# Substitutions in an antibody against a Eubacteriales DUF2922 domain-containing protein

Target, the DUF2922 domain-containing protein: MAEITKKNLVLTFGTGAGKEVKITIAKPKEGLTSGEISSAMTTIIAANALGEDSLVATKVSAKYVVQQTEAITLA

Starting Fv (heavy chain H: and light chain L:, each numbered sequentially): VH: QVQLQESGPGLVKPSETLSLTCAVSGYSISSGAFWGWIRQPPGKGLEWIGSIFFNGRTLYNPSLKSRVTISVDTSKNQFSLKLSSVTAADTAVYYCAGWDSFIGAFANWGQGTLVTVSS VL: QSVLTQPPSVSAAPGQKVTISCSGSSSKAESYRISWYQQLPGTAPKLLIYDNNKRLSGIPDRFSGSKSGTSATLGITGLQTGDEADYYCGTFDHNNNYVFGGGTKLEIK

Folding the sequences together gives this model.
Amino acid sequence: MAEITKKNLVLTFGTGAGKEVKITIAKPKEGLTSGEISSAMTTIIAANALGEDSLVATKVSAKYVVQQTEAITLA
Amino acid sequence: QVQLQESGPGLVKPSETLSLTCAVSGYSISSGAFWGWIRQPPGKGLEWIGSIFFNGRTLYNPSLKSRVTISVDTSKNQFSLKLSSVTAADTAVYYCAGWDSFIGAFANWGQGTLVTVSS
Amino acid sequence: QSVLTQPPSVSAAPGQKVTISCSGSSSKAESYRISWYQQLPGTAPKLLIYDNNKRLSGIPDRFSGSKSGTSATLGITGLQTGDEADYYCGTFDHNNNYVFGGGTKLEIK
């Protein structure tokens, strides 16, 4: 059986000048909707919390990155 | 559909303060990342004045920064421009515009309002 | 503050095609994500193209965008008299200032 051992939410933003910035959120809340994730990204943009040399201005992508372990039963 | 509408006096005397308000409808101002003011002198090109985030953070064109104040009132779903110490060079059509963070551009524009600076 | 340079005017006959250039002045412009705005006479600017080459929903496919290095191009094919307008490129520069090009007047003759 596969067991999830790690699940991260990876948010990718664009700067005003066209570069990409990623933020990884460990242990994301379960059941987040795309609307809730989009709203969180808007708040991050407004707060300028990423501290980059250029304005973070666009939402490029959001994805879960999942690590799983599957045990194989030996006879 | 997002709609923006500028309002304010169309005539301002030299040395006084130009004051405009942009009313946003069809969309909550706090759902967008930031909102901008752009102007265009008659027969000339577009000039970005500045932008404001829904939390009050501002970005201003350096050439205008000393005279510009942009503010937001989320309860009224409005944002505003004040430009102090105006001269005839500030005569222009003033546009408000909304930034779309998925698109990465000013995707929504008001119709514009002409402000004339004249004694 | 970066400069985006556009030709002052271009002209063509109905049914032909034109291109409008938008050139950044420094190598930092290679990363810029260029947008194109159309301003019909007496109206507000309207977004056509974003992220260098993506067409806004509802814009006809005869409008296209491309970018190579520090230079972006708006292409318009099948020209119609209603395309007569001013066209502006725009982007945030590396100093967090929004910059418009000087604008290009398209005349349909």

All structures and binding changes described here were computed, not measured.

## 1. H:S31N

The H:S31N variant was predicted to bind about as well as the starting design, which remained the running best. Serine and asparagine alike only grazed target T42 from CDR-H1, so the exchange of polar groups probably happened too far out to matter.

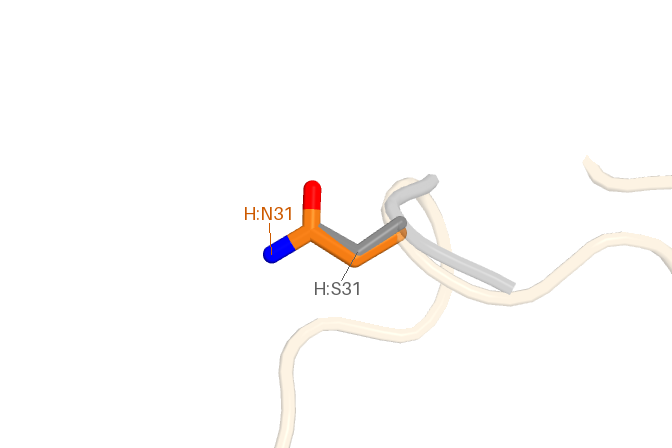
H:S31N, with no target residue near enough to draw; close-ups show the old side chain in gray, the new in orange and target residues in blue. Throughout, dashed lines are the polar contacts of just the one model drawn; the text counts only contacts that most of the models share.

## 2. L:S31N

Judged against the running best, the L:S31N variant's predicted hold was neither firmer nor looser. The CDR-L1 serine had hydrogen-bonded to the backbone of target A17, whereas asparagine merely brushed A17 and G18. That bond appeared dispensable, at least with another polar residue in place.

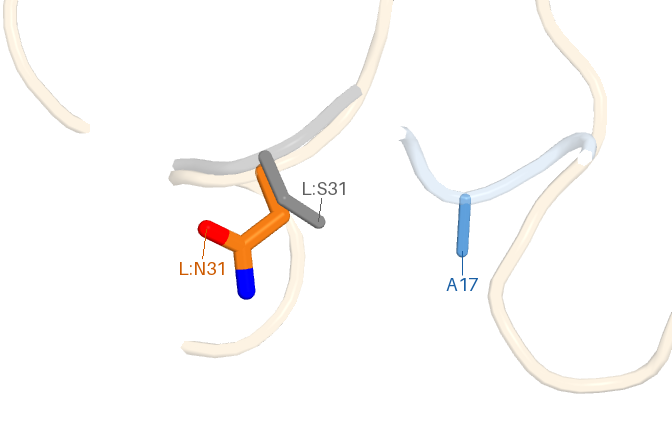
L:S31N beside target A17.

## 3. H:G104Q

The H:G104Q variant was modelled as a far weaker binder than the running best. The CDR-H3 glycine had lain at the fringe of target T58, and with glutamine the complex could not be placed reliably. Glycine may have been needed for its small size or its backbone freedom.

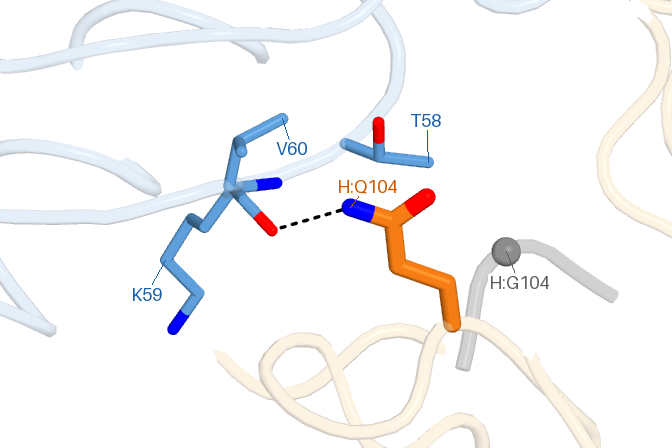
H:G104Q with target T58, K59 and V60.

## 4. L:N96Y

L:N96Y was predicted to impair binding severely. The CDR-L3 asparagine had rested against target S54 and L55 and hydrogen-bonded to the L55 backbone. Tyrosine yielded no dependable arrangement, suggesting that a bulky ring could not replace a compact polar group against this loop.

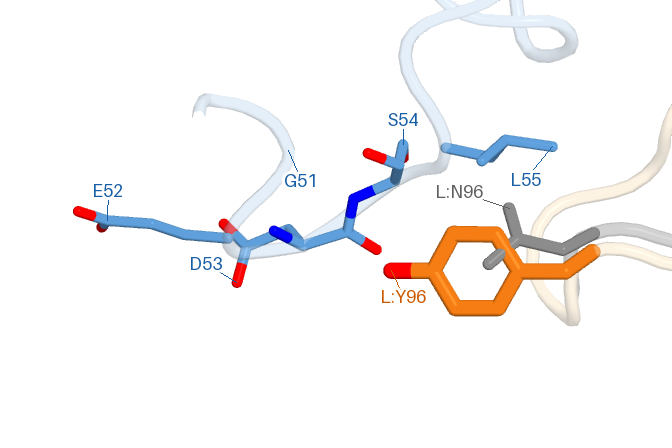
L:N96Y with the target stretch from G51 to L55.

## 5. H:G32T

For H:G32T, computed binding was about unchanged. Threonine, like glycine, only skimmed target T42 from CDR-H1. Elsewhere, H:F53 lost contact with target I45 and H:F54 with target T43, without evident cost. The substitution was not kept.

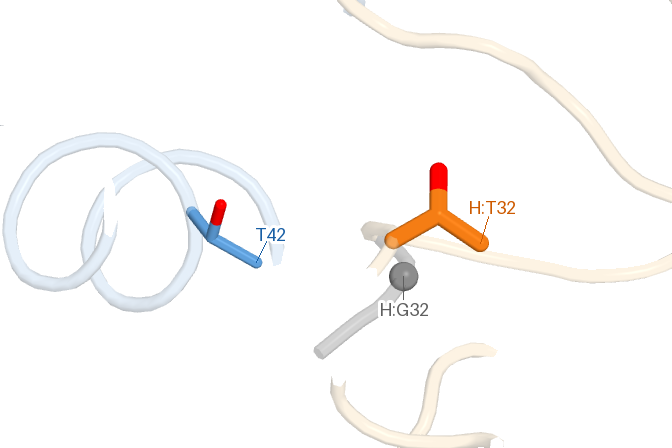
H:G32T beside target T42.

## 6. H:R57S

Compared with the running best, the H:R57S variant had a looser predicted hold. The CDR-H2 arginine had lain against target N48, and the serine variant's placement was uncertain. Serine presumably lacked the reach to maintain that contact.

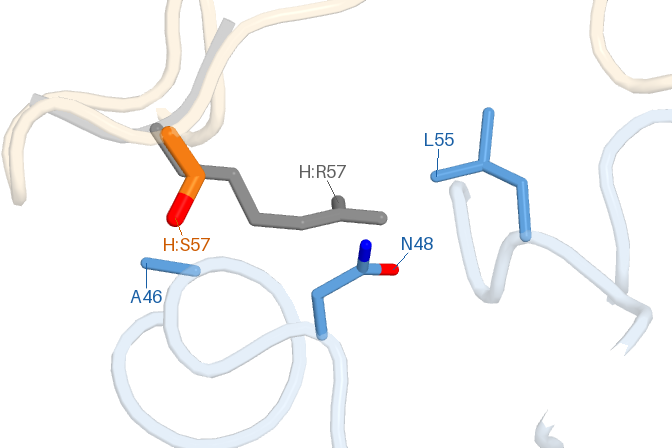
H:R57S with target A46, N48 and L55.

## 7. H:W99F

The H:W99F variant was expected to bind much more weakly than the running best. The CDR-H3 tryptophan had both covered target A57 and hydrogen-bonded to its backbone. Phenylalanine, which has a smaller ring and no side-chain donor, gave no trustworthy complex. Either difference could have been responsible.

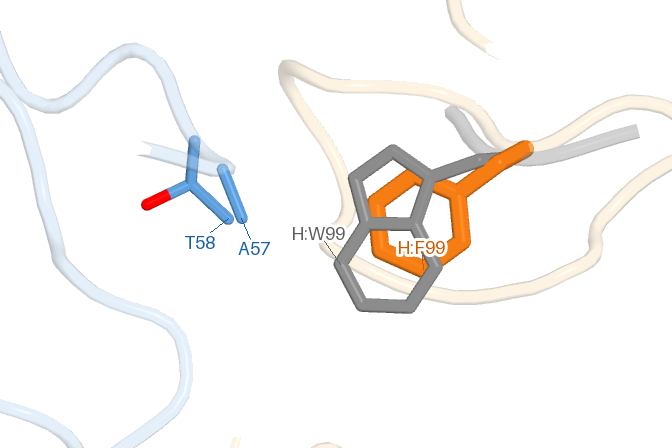
H:W99F with target A57 and T58.

## 8. H:W99Y

H:W99Y weakened predicted binding, though less drastically than phenylalanine had. Again, no reliable model replaced tryptophan's contacts with target A57. Tyrosine can donate a hydrogen bond, which may have softened the loss, but its hydroxyl lies in a different place from the indole NH.

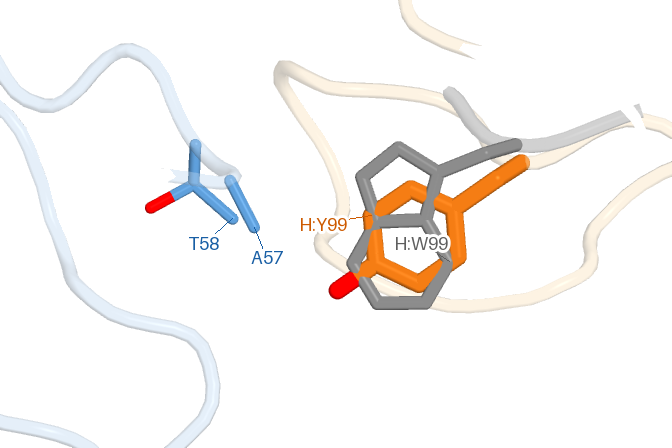
H:W99Y with target A57 and T58.

## 9. L:Y32L

The L:Y32L variant was predicted to bind about equally well. Leucine preserved the CDR-L1 contact with target A17, so a nonpolar surface seemed sufficient there. Elsewhere, H:F34 met target A57, L:H94 met target A17, and L:N96 hydrogen-bonded to the target D53 backbone. These additions brought no clear advantage, and tyrosine stayed.

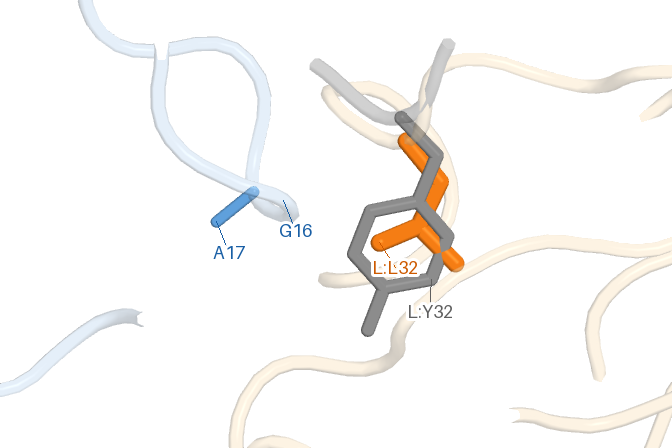
L:Y32L with target G16 and A17.

## 10. H:S101A

Set against the running best, the H:S101A variant's modelled grip was looser. Like serine, alanine lay against target K59 and joined it through a backbone-to-backbone hydrogen bond. The contacts therefore did not explain the decline, although the missing hydroxyl may have mattered to this part of CDR-H3.

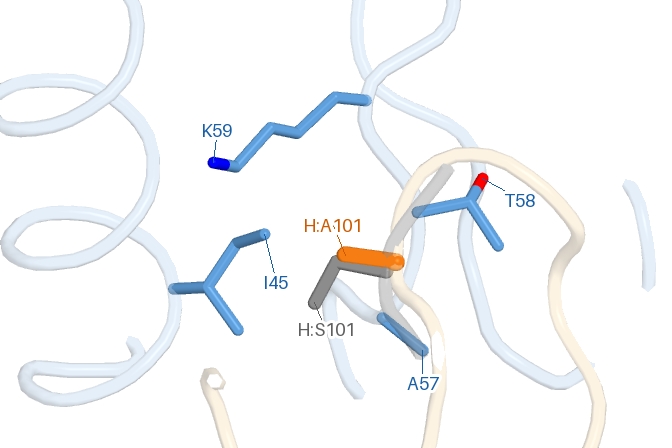
H:S101A with target I45, A57, T58 and K59.

## 11. L:D93E

The L:D93E variant was computed to bind less tightly than the running best. The CDR-L3 aspartate had scarcely touched target A17, and glutamate made no persistent target contact, although L:H94 gained one with A17. Such small changes left the result unexplained; the longer side chain perhaps disturbed its own loop.

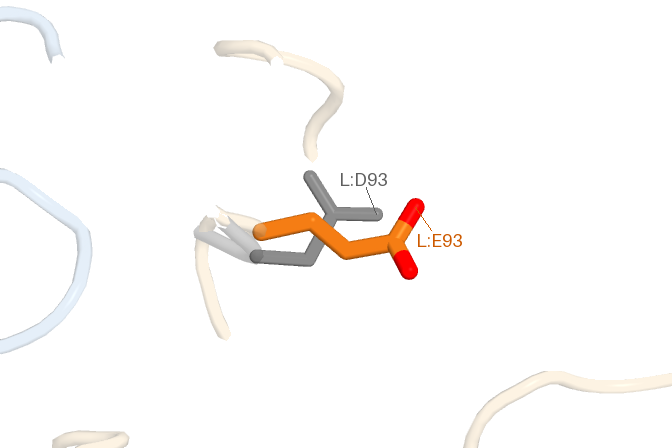
L:D93E, with no target residue near enough to draw.

## 12. L:F92W

L:F92W improved predicted binding and became the running best. Tryptophan lay against target G16 and L55, as phenylalanine had, and its broader ring plausibly covered the exposed glycine backbone and the leucine more fully. H:F34 also gained contact with target A57, and L:N96 a hydrogen bond to the target D53 backbone. Both had appeared with L:Y32L to no benefit, so they were unlikely to be the whole explanation.

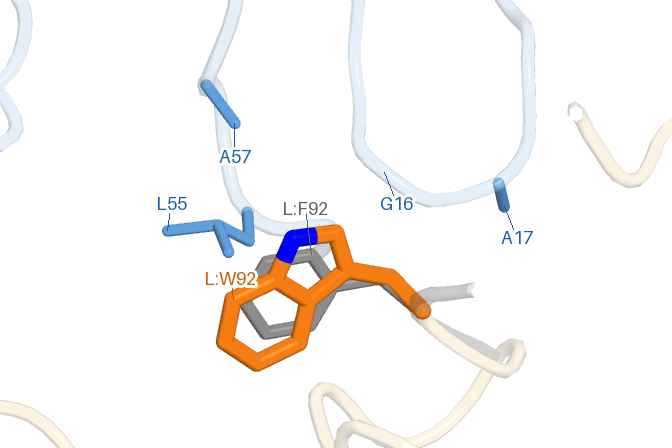
L:F92W with target G16, A17, L55 and A57.

## 13. H:S101Q

The H:S101Q variant was predicted to bind more weakly. In the running best, serine had hydrogen-bonded to the target A57 backbone as well as engaging target K59. Glutamine kept the K59 contacts and gave up the A57 bond, reaching across to touch and hydrogen-bond with target T42; L:R33 also met target G18. The new contacts apparently did not repay the loss of serine's short-range bond or the cost of ordering a longer side chain.

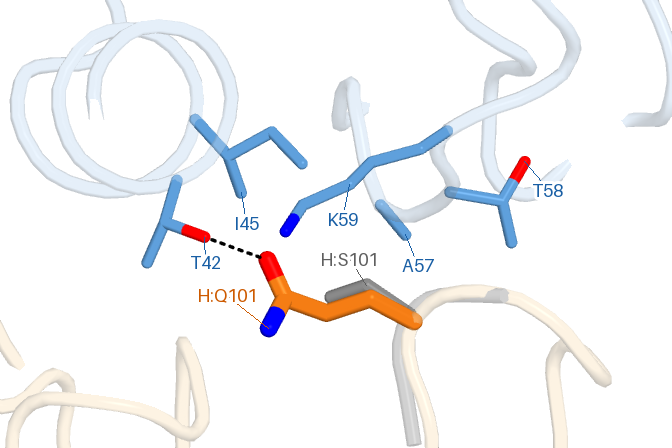
H:S101Q with target T42, I45, A57, T58 and K59.

## 14. L:N96D

Judged against the running best, the L:N96D variant's predicted hold was firmer, and the substitution was carried forward with L:F92W. Aspartate retained the contacts with target S54 and L55, including the L55 backbone hydrogen bond, but lost the bond to the D53 backbone. The contacts alone did not account for the gain. Unlike tyrosine, aspartate preserves asparagine's shape, and its carboxylate may have been a better acceptor for a backbone NH.

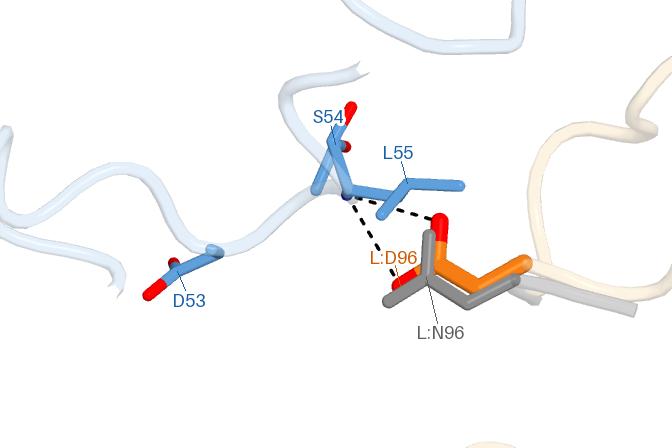
L:N96D with target D53, S54 and L55.

## 15. L:S31I

The L:S31I variant was modelled as binding less well than the running best. Serine's bond to the target A17 backbone vanished, and isoleucine found no lasting contact. L:R33 gained target G18, but H:F53, L:H94 and L:D96 lost target L55, A17 and S54, respectively. Since asparagine had shed the same bond harmlessly, the branched, nonpolar side chain and the wider rearrangement were likelier causes.

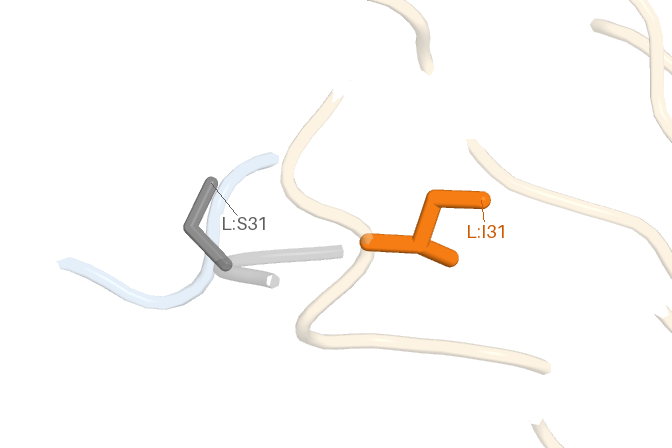
L:S31I, with the old binder laid onto the new pose and no target residue near enough to draw.

## 16. H:F34T

H:F34T sharply reduced predicted binding. The CDR-H1 phenylalanine had rested against target A57, and with threonine no credible docked structure emerged. A small polar residue probably could not fill the ring's space, whether against the target or among the antibody's own loops.

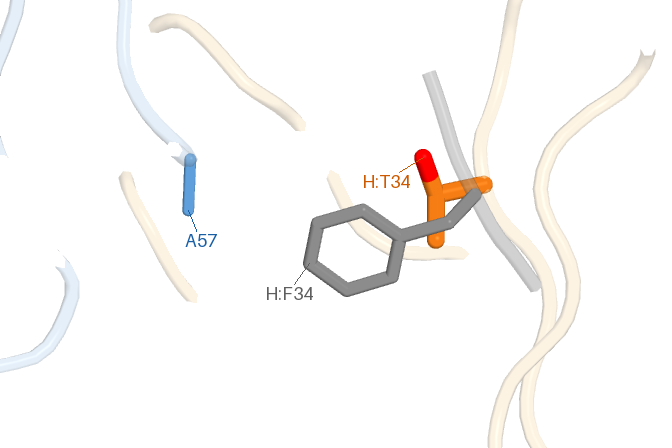
H:F34T beside target A57.

## 17. H:F34V

For H:F34V, predicted binding was weaker, though the drop was smaller than with threonine. Valine did not maintain contact with target A57; L:H94 also lost target A17, while L:R33 gained target G18. Valine and threonine are similar in shape, so the pair suggested that nonpolar character helped but that the ring's bulk was also needed.

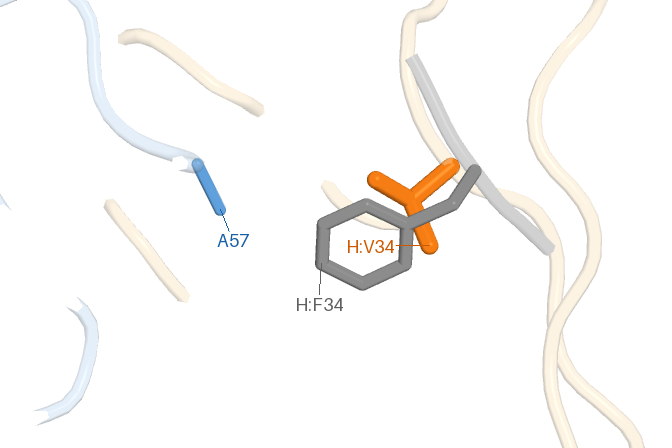
H:F34V beside target A57.

## 18. H:F54Y and H:S101E

Together, H:F54Y and H:S101E gave a firmer predicted hold than the running best, and both were retained. In CDR-H2, phenylalanine had lain along target T42, T43 and A46; tyrosine kept the A46 contact and hydrogen-bonded to T43 in place of the other two.

In CDR-H3, glutamate gave up serine's bond to the target A57 backbone but preserved the contact and backbone pairing with K59. It also lay against target T42 and I45, hydrogen-bonded to T42 and formed a salt bridge with K59. Glutamine had reached T42 too, so charge pairing was an attractive explanation for the difference. Neither substitution was tested alone, however, and the gain could not be assigned to either.

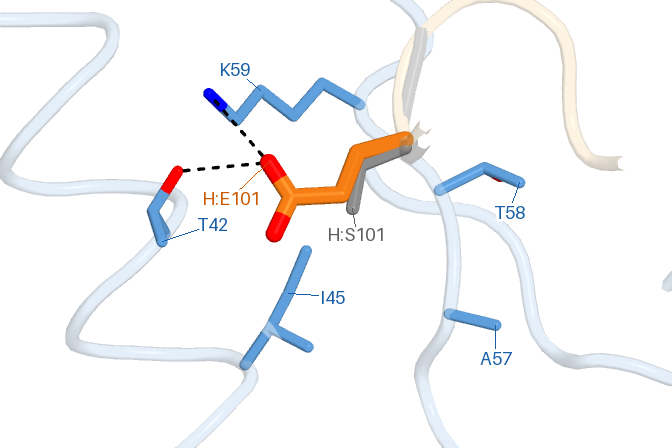
H:S101E with target T42, I45, A57, T58 and K59.

## The resulting design

The best design overall combined L:F92W, L:N96D, H:F54Y and H:S101E. It was predicted to bind far better than the starting antibody, with moderate confidence in the modelled interface.

Final sequences: VH: QVQLQESGPGLVKPSETLSLTCAVSGYSISSGAFWGWIRQPPGKGLEWIGSIFYNGRTLYNPSLKSRVTISVDTSKNQFSLKLSSVTAADTAVYYCAGWDEFIGAFANWGQGTLVTVSS VL: QSVLTQPPSVSAAPGQKVTISCSGSSSKAESYRISWYQQLPGTAPKLLIYDNNKRLSGIPDRFSGSKSGTSATLGITGLQTGDEADYYCGTWDHNDNYVFGGGTKLEIK

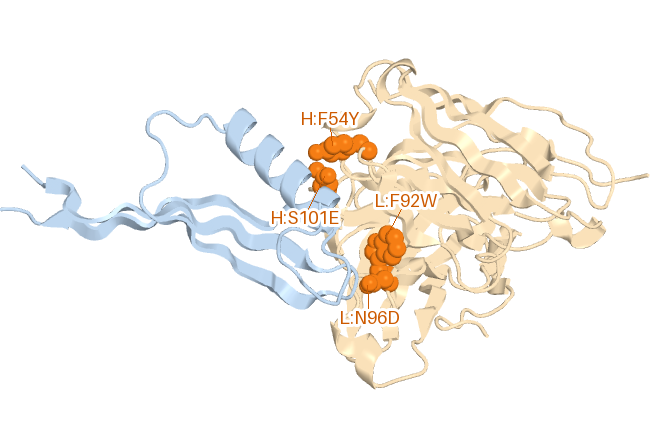
The whole final complex, with the target in pale blue, the binder in pale orange and side chains that differ from the start as orange spheres.

## What the predictions favored

Along the target's A57–K59 strand, the predictions favored large aromatics around A57: tryptophan at H:99, offering both surface and a backbone hydrogen bond, and phenylalanine at H:34. Glycine was preferred to glutamine at H:104. Target K59 was met by H:F102 and by an acidic residue at H:101, although that glutamate was supported only in combination with H:Y54.

The target helix bearing T42–A46 was covered by H:A33, H:F53 and H:Y54, with hydrogen bonds from H:Y54, H:N55, H:R57 and H:E101. The long H:R57 side chain also reached target N48. The contacts of H:A33, H:F53, H:N55, H:L59 and H:F102 were never tested by substitution.

At the target's loops, the predictions favored a broad tryptophan ring at L:92 over G16 and L55, and a compact aspartate at L:96 against S54 and L55. Near target A17, L:31 suited a small polar residue, L:32 accepted tyrosine or leucine, and L:93 did better with aspartate than glutamate.

The predictions argued against shrinking H:34, H:57 or H:99, adding bulk at H:104 or L:96, placing isoleucine at L:31, and using alanine or glutamine at H:101. Changes at the peripheral H:31 and H:32 offered nothing, and extra contacts did not by themselves mean tighter predicted binding.